An antibody Fv against a ribonuclease P protein

A lysine on a strand, its flexible side chain ending in a positive charge, sits among aromatic neighbours at this site on the ribonuclease P protein component from Fastidiosibacteraceae. All structures and binding changes here are computed predictions, unconfirmed by measurement.

The target: MLRNTLAKENILRGNEISAAFDHIFHKIYTPHFSFLIAEKSDEIPAVGVIIAKKKVKSAVKRNLCRRLIKESFRRHKHLFVGKAVVAIATKSAKSAQKGELWQSLEQFISASEVL

The starting Fv: VH: QVQLQQSGPDVVRPGVSVKISCKGSGYSSDDYLLHWVKQSHAKSLEWIGVILYILDLAKYNQKFKGKAAITVDKSSSTAYLELARLTSEDSAIYYCASEILENGDYYWGQGTSVTVSS VL: DIVLTQSPATLSVTPGDSVSLSCRASQTVYNSVHWYQQKSHESPRLLIKYATRLFSGIPSRFSGSGSGTDFTLSINSVETEDFGMYFCQQAASLQGTFGAGTKLELK

Modelled complex:
Amino acid sequence: MLRNTLAKENILRGNEISAAFDHIFHKIYTPHFSFLIAEKSDEIPAVGVIIAKKKVKSAVKRNLCRRLIKESFRRHKHLFVGKAVVAIATKSAKSAQKGELWQSLEQFISASEVL
Amino acid sequence: QVQLQQSGPDVVRPGVSVKISCKGSGYSSDDYLLHWVKQSHAKSLEWIGVILYILDLAKYNQKFKGKAAITVDKSSSTAYLELARLTSEDSAIYYCASEILENGDYYWGQGTSVTVSS
Amino acid sequence: DIVLTQSPATLSVTPGDSVSLSCRASQTVYNSVHWYQQKSHESPRLLIKYATRLFSGIPSRFSGSGSGTDFTLSINSVETEDFGMYFCQQAASLQGTFGAGTKLELK
Repeated sequence: MLRNTLAKENILRGNEISAAFDHIFHKIYTPHFSFLIAEKSDEIPAVGVIIAKKKVKSAVKRNLCRRLIKESFRRHKHLFVGKAVVAIATKSAKSAQKGELWQSLEQFISASEVL
Repeated sequence: QVQLQQSGPDVVRPGVSVKISCKGSGYSSDDYLLHWVKQSHAKSLEWIGVILYILDLAKYNQKFKGKAAITVDKSSSTAYLELARLTSEDSAIYYCASEILENGDYYWGQGTSVTVSS
Repeated sequence: DIVLTQSPATLSVTPGDSVSLSCRASQTVYNSVHWYQQKSHESPRLLIKYATRLFSGIPSRFSGSGSGTDFTLSINSVETEDFGMYFCQQAASLQGTFGAGTKLELK
């Protein structure tokens, strides 16, 4: 593992998120997050995070979810070479403690080791 | 418990459009994926498309582009499938199905029969 | 596009027989295969999710196995209410793809 950084190229933007849906090949569901995994045309791993305000009303909680998702992705970028990951917070994330959110992310990473 | 109630059967002439409704209840949170599926008299199930509720994003099977339009009314938890320029090949049972993002469970409506007759 | 091939197309059995239904995917779908039962004039009924997980309220005589590209639905000791169509679905992609079905019938 040469580098565990999250550069701009590792973040999906709005139109890239929409385009990723055409290339989804795997879905991973955890209690607090859903993950849609898409093929990319390049080797650069990228993550996009969708958290609807009406589902997670607390800005503090939304920011926590974004940070934990991005941190988990940053530490495990090697699993996602050539992949785009769209992470979607579910309604249950709004009441989850940080440890519970991490447990969902651990499930996601474990399930991703077969990619 | 999620339940999906579809509109009743339609008998229509060729060339017109129909609009099928799918009203959801019992969701514990917003569903992210609402699918439409066609079942012809040959019993095969064909995926028409899906709407991702939070992104206002509909995606279609290429076969149904220009034939099908999927929309949602968020205030009533009702999705719609509009089928244009109907022919006898469009005669089928049309199902809506919710894919729950928390666990991937599927819940199906009861189906809507569309019969296109001359 | 992912193609699901179900075999056999028709399976004629006597109640009490144990049977296996096959679903093969044209590419890996990991464990993202669901199995449905459909009786005449009814909507599909979810039996097995994610290849092996029995859905709530489904009798334990139903079981699922497989991963990757090869999947099996097993019915231990078929009952008369089990006759009907059985579909597999892949849910790995956004486009939920279905097999053509296996008809389970008396005889």

Numbering is sequential along each chain. Binder residues carry VH or VL, and bare residue names belong to the target. The lysine is K27, with H26 and Y29 nearby. Each candidate is built on the current lead and compared with it, beginning with the starting Fv.

VH E99 forms a salt bridge with K27 and a hydrogen bond with Y29, while VL A92 bonds to H26 backbone to backbone. If the budget covers only improvements, does VH E99M/VL A92M qualify? It doesn't; predicted binding falls sharply. The pose shifts, VH M99 holds no steady contact, and VL M92 pairs with the backbone of I24. Losing the charge opposite K27 is a likely cause.

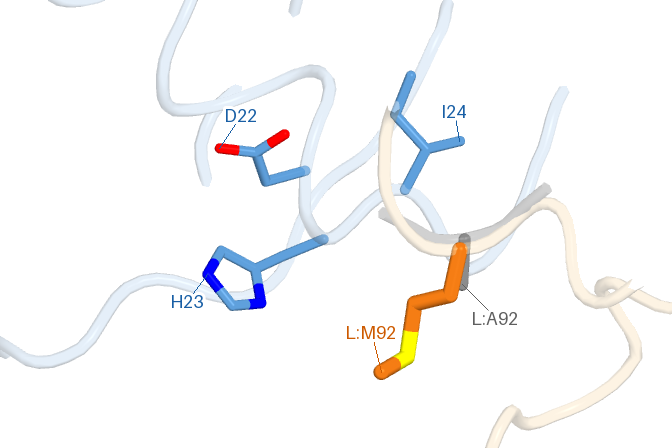
VL A92M near D22, H23 and I24, with the old binder overlaid on the new pose; close-ups show old side chains gray, new ones orange and target residues blue. The close-ups each come from a single predicted structure, whose polar contacts are dashed; the description keeps to bonds found in a majority of the models.

VH L33 grazes K27, VH L101 rests on Y29 with its backbone bonded to S34, and VH G104 brushes Y29. Is binding enhanced by VH L33F/L101F/G104S? No, it is predicted to be essentially unaltered. VH F33 reaches L36, VH F101 meets Y29 and S34, and VH S104 meets Y29. The added packing may just offset the lost hydrogen bond.

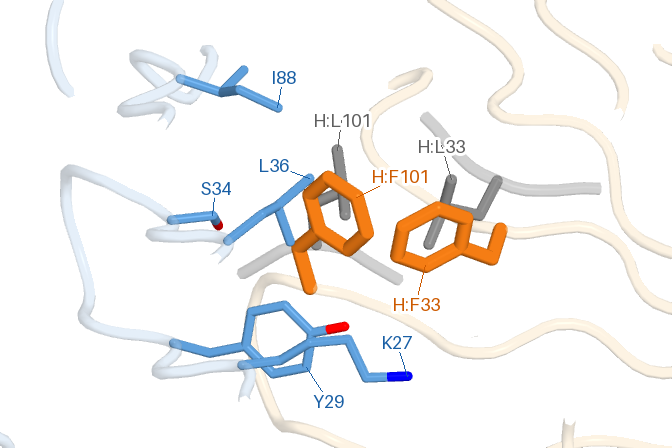
VH L101F and L33F with K27, Y29, S34, L36 and I88.

VH I54 lies against I50, and VL L94 against F21. Would VH I54L/VL L94F leave binding unaffected? Yes, essentially, in the model. Both keep their partners, though VL S93 loses its bond to K27. These greasy surfaces seem to accept more than one hydrophobic shape.

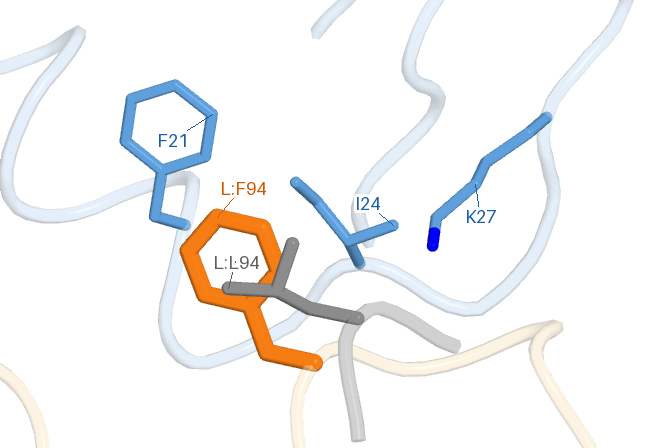
VL L94F with F21, I24 and K27.

VH Y32 has no steady contact, and VH G104 only skims Y29. Does VH Y32F/G104N qualify as an improvement? It doesn't; predicted binding is flat. VH F32 stays unengaged and VH N104 settles on Y29, while VH L57 leaves F21, perhaps an even trade.

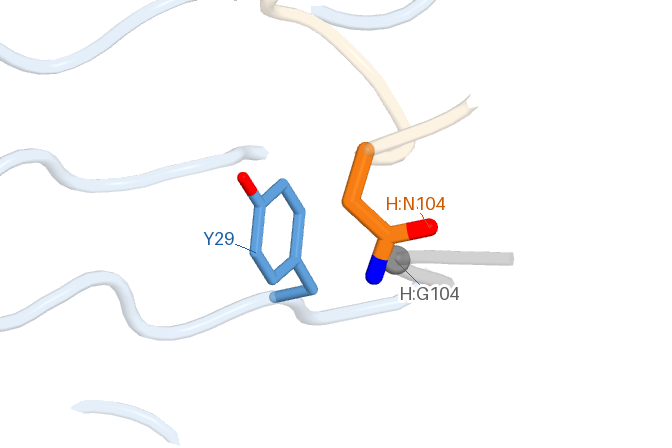
VH G104N beside Y29.

VL Y30 spreads over F25, H26, V114 and L115, and VL L94 touches F21. Is binding enhanced by VL Y30L/L94Y? No, it is predicted to be diminished. VL L30 retains only H26, while VL Y94 keeps F21. Since phenylalanine was tolerated at VL 94, the likelier cost is losing the broad ring at VL 30.

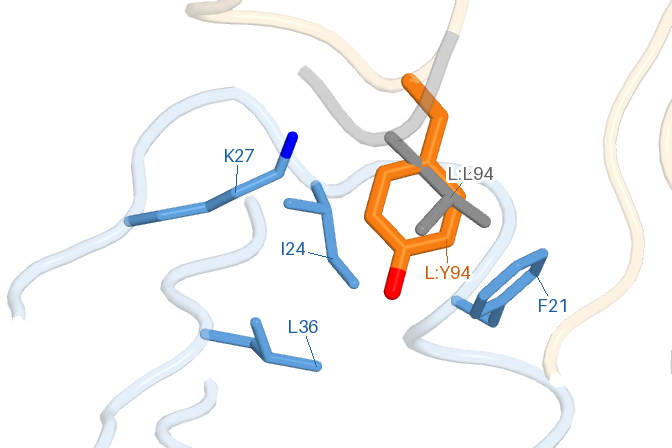
VL L94Y with F21, I24, K27 and L36.

VH Y106 makes no steady contact, and the backbone of VL S93 bonds to K27. Is it true that VH Y106F/VL S93G would leave binding unaffected? No, predicted binding rises, and this becomes the current lead. VH F106 remains unengaged. VL G93 keeps K27 and adds a backbone bond to F25, while VL A92 gains one to K27. Glycine's flexibility may help the loop fit the strand, though neither change is tested alone.

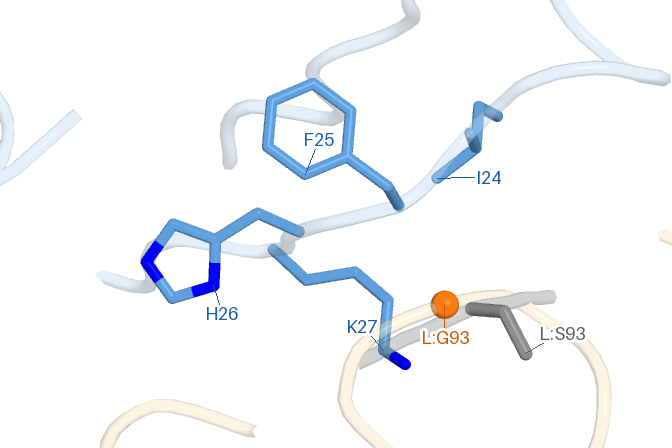
VL S93G with I24, F25, H26 and K27.

VH D31 forms a salt bridge with K55, VH L33 now leans on K27, and the backbone of VL A91 bonds to K27. Does VH D31G/L33K/VL A91Q earn a place in the budget? It doesn't; predicted binding drops steeply. No reliable pose emerges, so new contacts cannot be read. Removing an acid and adding a lysine plausibly suits this positively charged surface poorly.

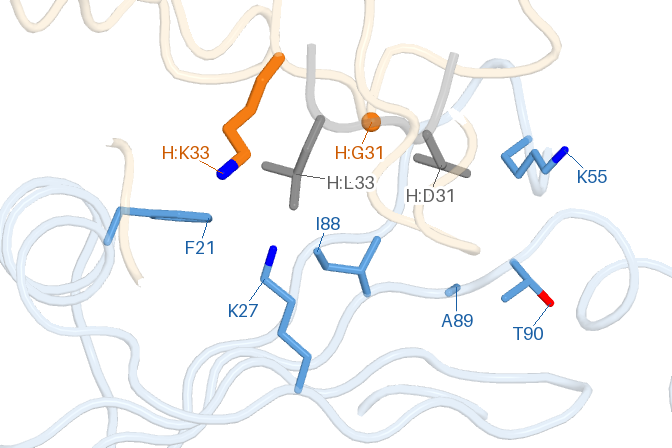
VH D31G and L33K with F21, K27, K55, I88, A89 and T90.

VH K59 touches F21 and bonds to the D22 backbone, VH E102 rests on T90, and VL G93 bonds to F25 and K27. Does VH K59Y/E102I/VL G93L enhance binding? No, the prediction hardly moves. VH Y59 covers F21 and D22 and bonds to the S18 backbone, VH I102 keeps T90, and VL L93 swaps its F25 bond for packing. Losses elsewhere, including VH D30's salt bridge with K54, may cancel any gain.

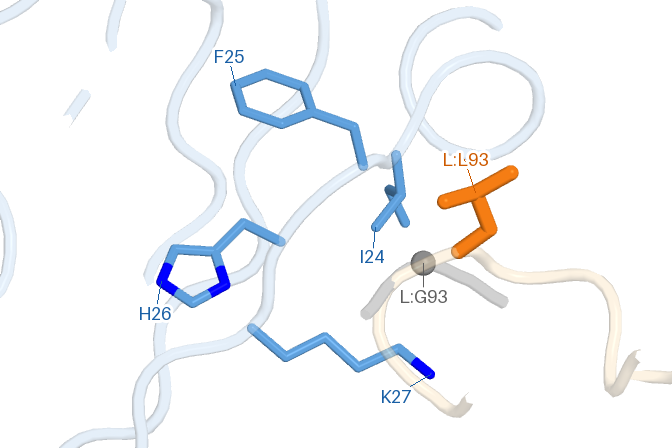
VL G93L with I24, F25, H26 and K27.

VH L55 sits on I50, and VH I100 barely reaches Y29. Would binding be unaffected by VH L55Y/I100R? Yes, essentially, as modelled. VH Y55 extends to I17 while keeping I50, but VH R100 lies near the like charge of K91. Repulsion could offset the wider packing.

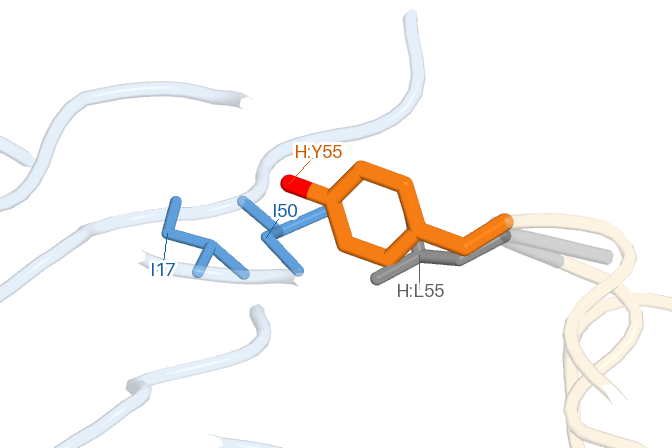
VH L55Y with I17 and I50.

VH D30 pairs with the charge of K54, and VH I54 now just grazes K55. Does VH D30E/I54K qualify as a gain? It doesn't; predicted binding stays level. VH E30 has no steady partner and VH K54 only brushes I50. New packing on I88 by VH D31 and VH L101 may compensate, and the lost salt bridge looks dispensable.

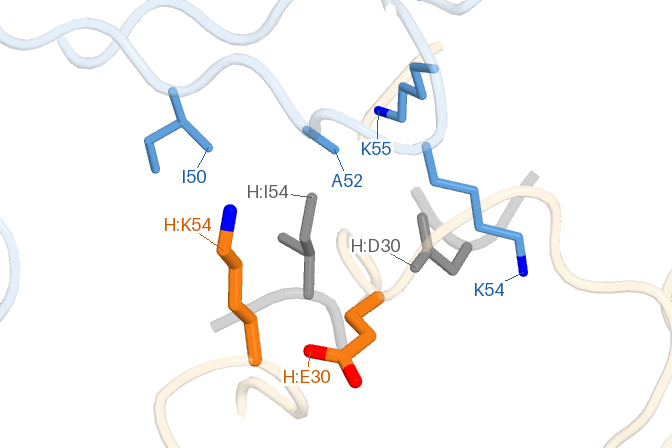
VH I54K and D30E with I50, A52, K54 and K55.

VH G104 skims Y29, and VL A92 bonds to the backbones of H26 and K27. Is binding enhanced by VH G104A/VL A92T? No, it is expected to stay much the same. VH A104 meets Y29 while VL Y50 leaves it. VL T92 keeps the same bonds, which need no particular side chain.

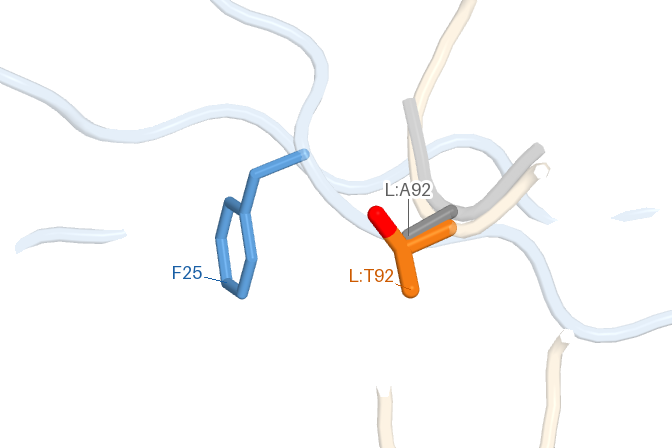
VL A92T beside F25.

VH D31 pairs with K55, the VL A91 backbone bonds to K27, and VL G93 bonds to F25 and K27. Would VH D31W/VL A91D/G93Y leave binding unaffected? No, predicted binding plunges. VH W31 moves onto I50 and I88, VL D91 gains a salt bridge with K27, and VL Y93 lies on F25, but VL A92 and VL Y93 lose their bonds to K27. The forfeited K55 salt bridge and disturbed backbone bonding probably outweigh the additions.

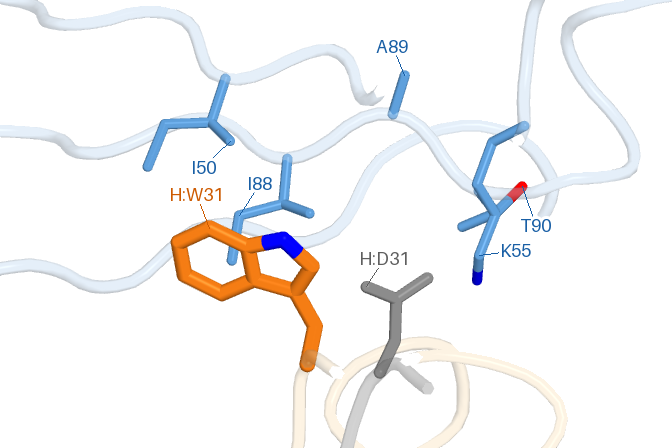
VH D31W with I50, K55, I88, A89 and T90.

VH A58 lightly touches F21 and D22, and VL A92 bonds to the H26 and K27 backbones. Does VH A58T/VL A92V merit the budget? It qualifies; predicted binding goes up, making it the current lead. VH T58 stays marginal, while VL V92 keeps the K27 bond and trades the H26 bond for packing. A compact hydrophobic branch may suit that histidine, though either change could contribute.

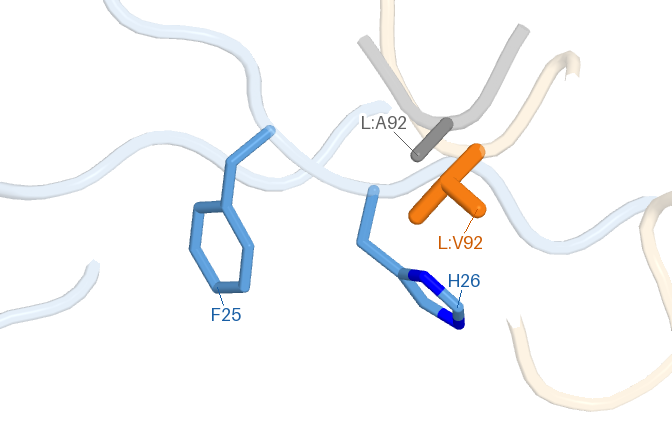
VL A92V with F25 and H26.

VH Y53 and VL G96 lack steady contacts, and VH I100 grazes Y29. Is binding enhanced by VH Y53P/I100E/VL G96L? Yes, the model finds it enhanced, and it takes over as the current lead. None of these residues gains a contact, so the cause is unclear. Nearby, VH I54 settles on I50 and the VH D30 backbone bonds to K55. Loop shaping or added negative charge may be responsible.

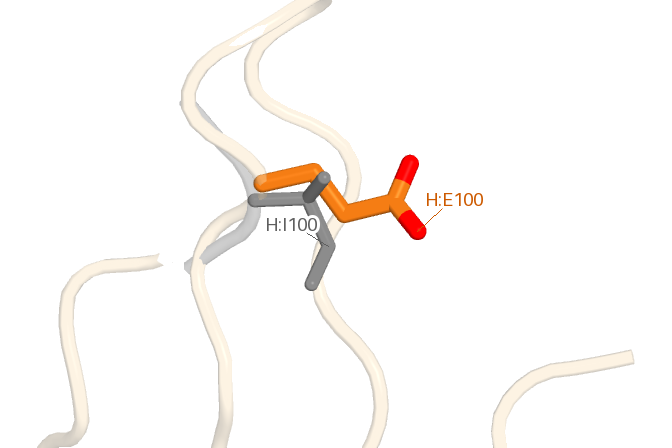
VH I100E, with no target residue near enough to draw.

VH N103 and VH G104 brush Y29, while VL L94 lies on F21 and I24. Would VH N103Y/G104W/VL L94F leave binding unaffected? No, a large drop is predicted. VH Y103 meets Y29, VH W104 spans K27, I28, Y29, S34 and L36, and VL F94 keeps only F21. The pose shifts, breaking bonds to K55 and D22. Smaller residues were tolerated at VH 104, so the added bulk probably pushes the binder aside.

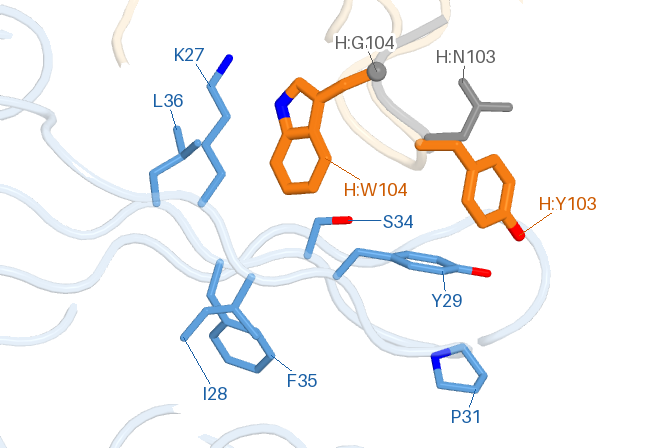
VH G104W and N103Y near K27, Y29, S34 and L36, with the old binder overlaid on the new pose.

VH T58 grazes F21 and D22, and the VL G93 backbone bonds to K27. Does VH T58I/VL G93S qualify as an improvement? It doesn't; computed binding is flat. VH I58 remains peripheral, VL S93 keeps the bond and touches F25, and VH E100 gains a salt bridge with K91. Restoring serine has no evident cost, so glycine seems inessential in this setting.

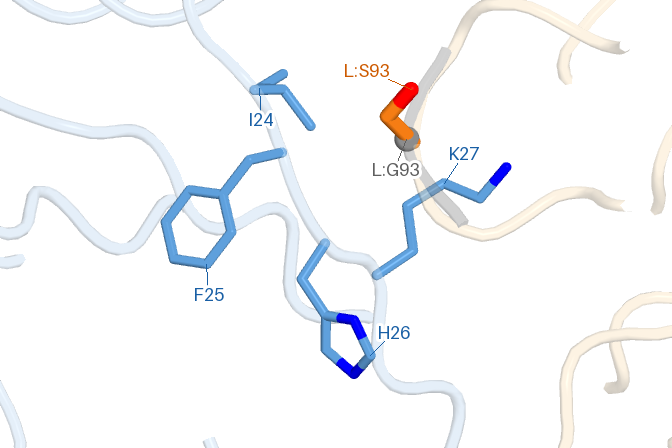
VL G93S with I24, F25, H26 and K27.

From those same contacts at VH T58 and VL G93, does VH T58I/VL G93N enhance binding? No, the prediction is essentially unaltered. VH I58 only brushes F21, and VL N93 touches F25 while keeping the K27 bond. That backbone bond may matter more than the side chain.

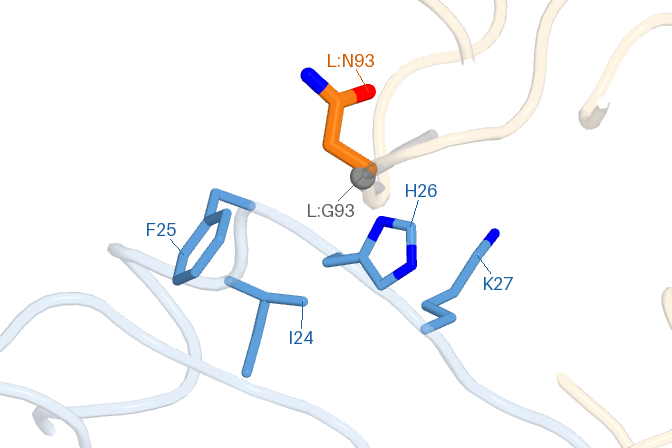
VL G93N with I24, F25, H26 and K27.

VH I54 covers I50, A52 and I88, VH E100 skims Y29, and VH L101 touches and bonds to S34. Would VH I54L/E100D/L101M leave binding unaffected? Yes, essentially, by prediction. VH L54 gives up A52, VH D100 stays marginal, and VH M101 rests on Y29 while keeping the S34 bond. These conservative changes preserve charge and hydrophobicity, which likely explains the tie.

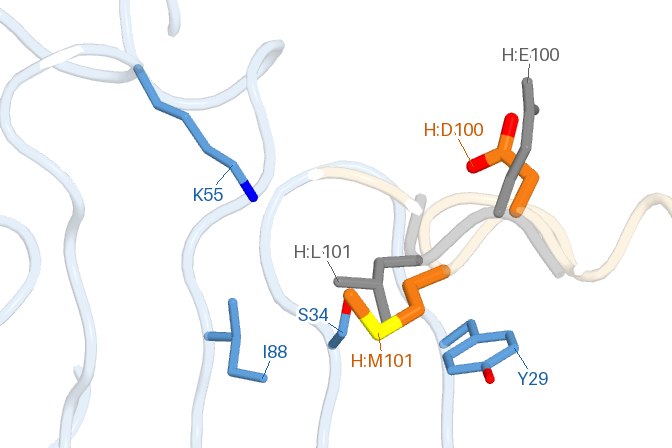
VH L101M and E100D with Y29, S34, K55 and I88.

The best design overall carries VH Y53P/A58T/I100E/Y106F and VL A92V/S93G/G96L. It is predicted to bind far better than the start, with a confidently modelled interface.

Its sequence: VH: QVQLQQSGPDVVRPGVSVKISCKGSGYSSDDYLLHWVKQSHAKSLEWIGVILPILDLTKYNQKFKGKAAITVDKSSSTAYLELARLTSEDSAIYYCASEELENGDFYWGQGTSVTVSS VL: DIVLTQSPATLSVTPGDSVSLSCRASQTVYNSVHWYQQKSHESPRLLIKYATRLFSGIPSRFSGSGSGTDFTLSINSVETEDFGMYFCQQAVGLQLTFGAGTKLELK

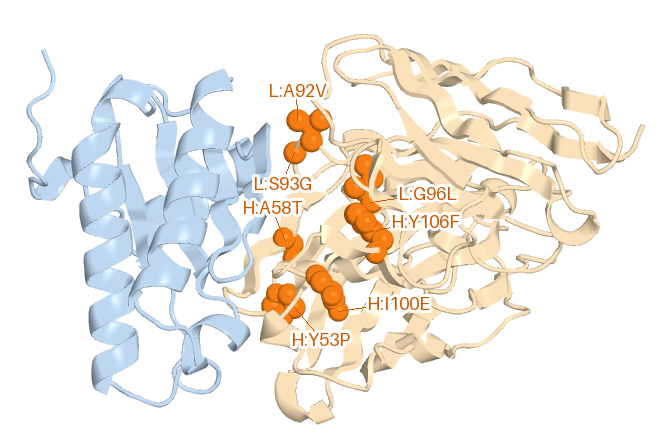
The final complex, with the target pale blue, the binder pale orange and side chains that differ from the start as orange spheres.

The predictions favor acids facing the target's lysines: glutamate at VH 99 for K27 and Y29, and aspartate at VH 31 for K55. They also favor backbone hydrogen bonds from VL 91 through 93 to K27, with a small residue at VL 91 and a compact one such as valine at VL 92. Hydrophobic side chains at VH 52, 54, 55 and 57 and VL 94 cover F21, I50 and I88, with some freedom of shape, while tyrosine at VL 30 covers H26 and L115.

The predicted losses warn against removing those acids, placing lysine at VH 33 beside K27, enlarging VL 91, shrinking VL 30 or crowding Y29 with large rings at VH 103 and 104. Each warning comes from combined changes, so no single cause is proven. Extra contacts alone are a poor guide: the model favors a binder that keeps its charge pairs and backbone fit along the K27 strand.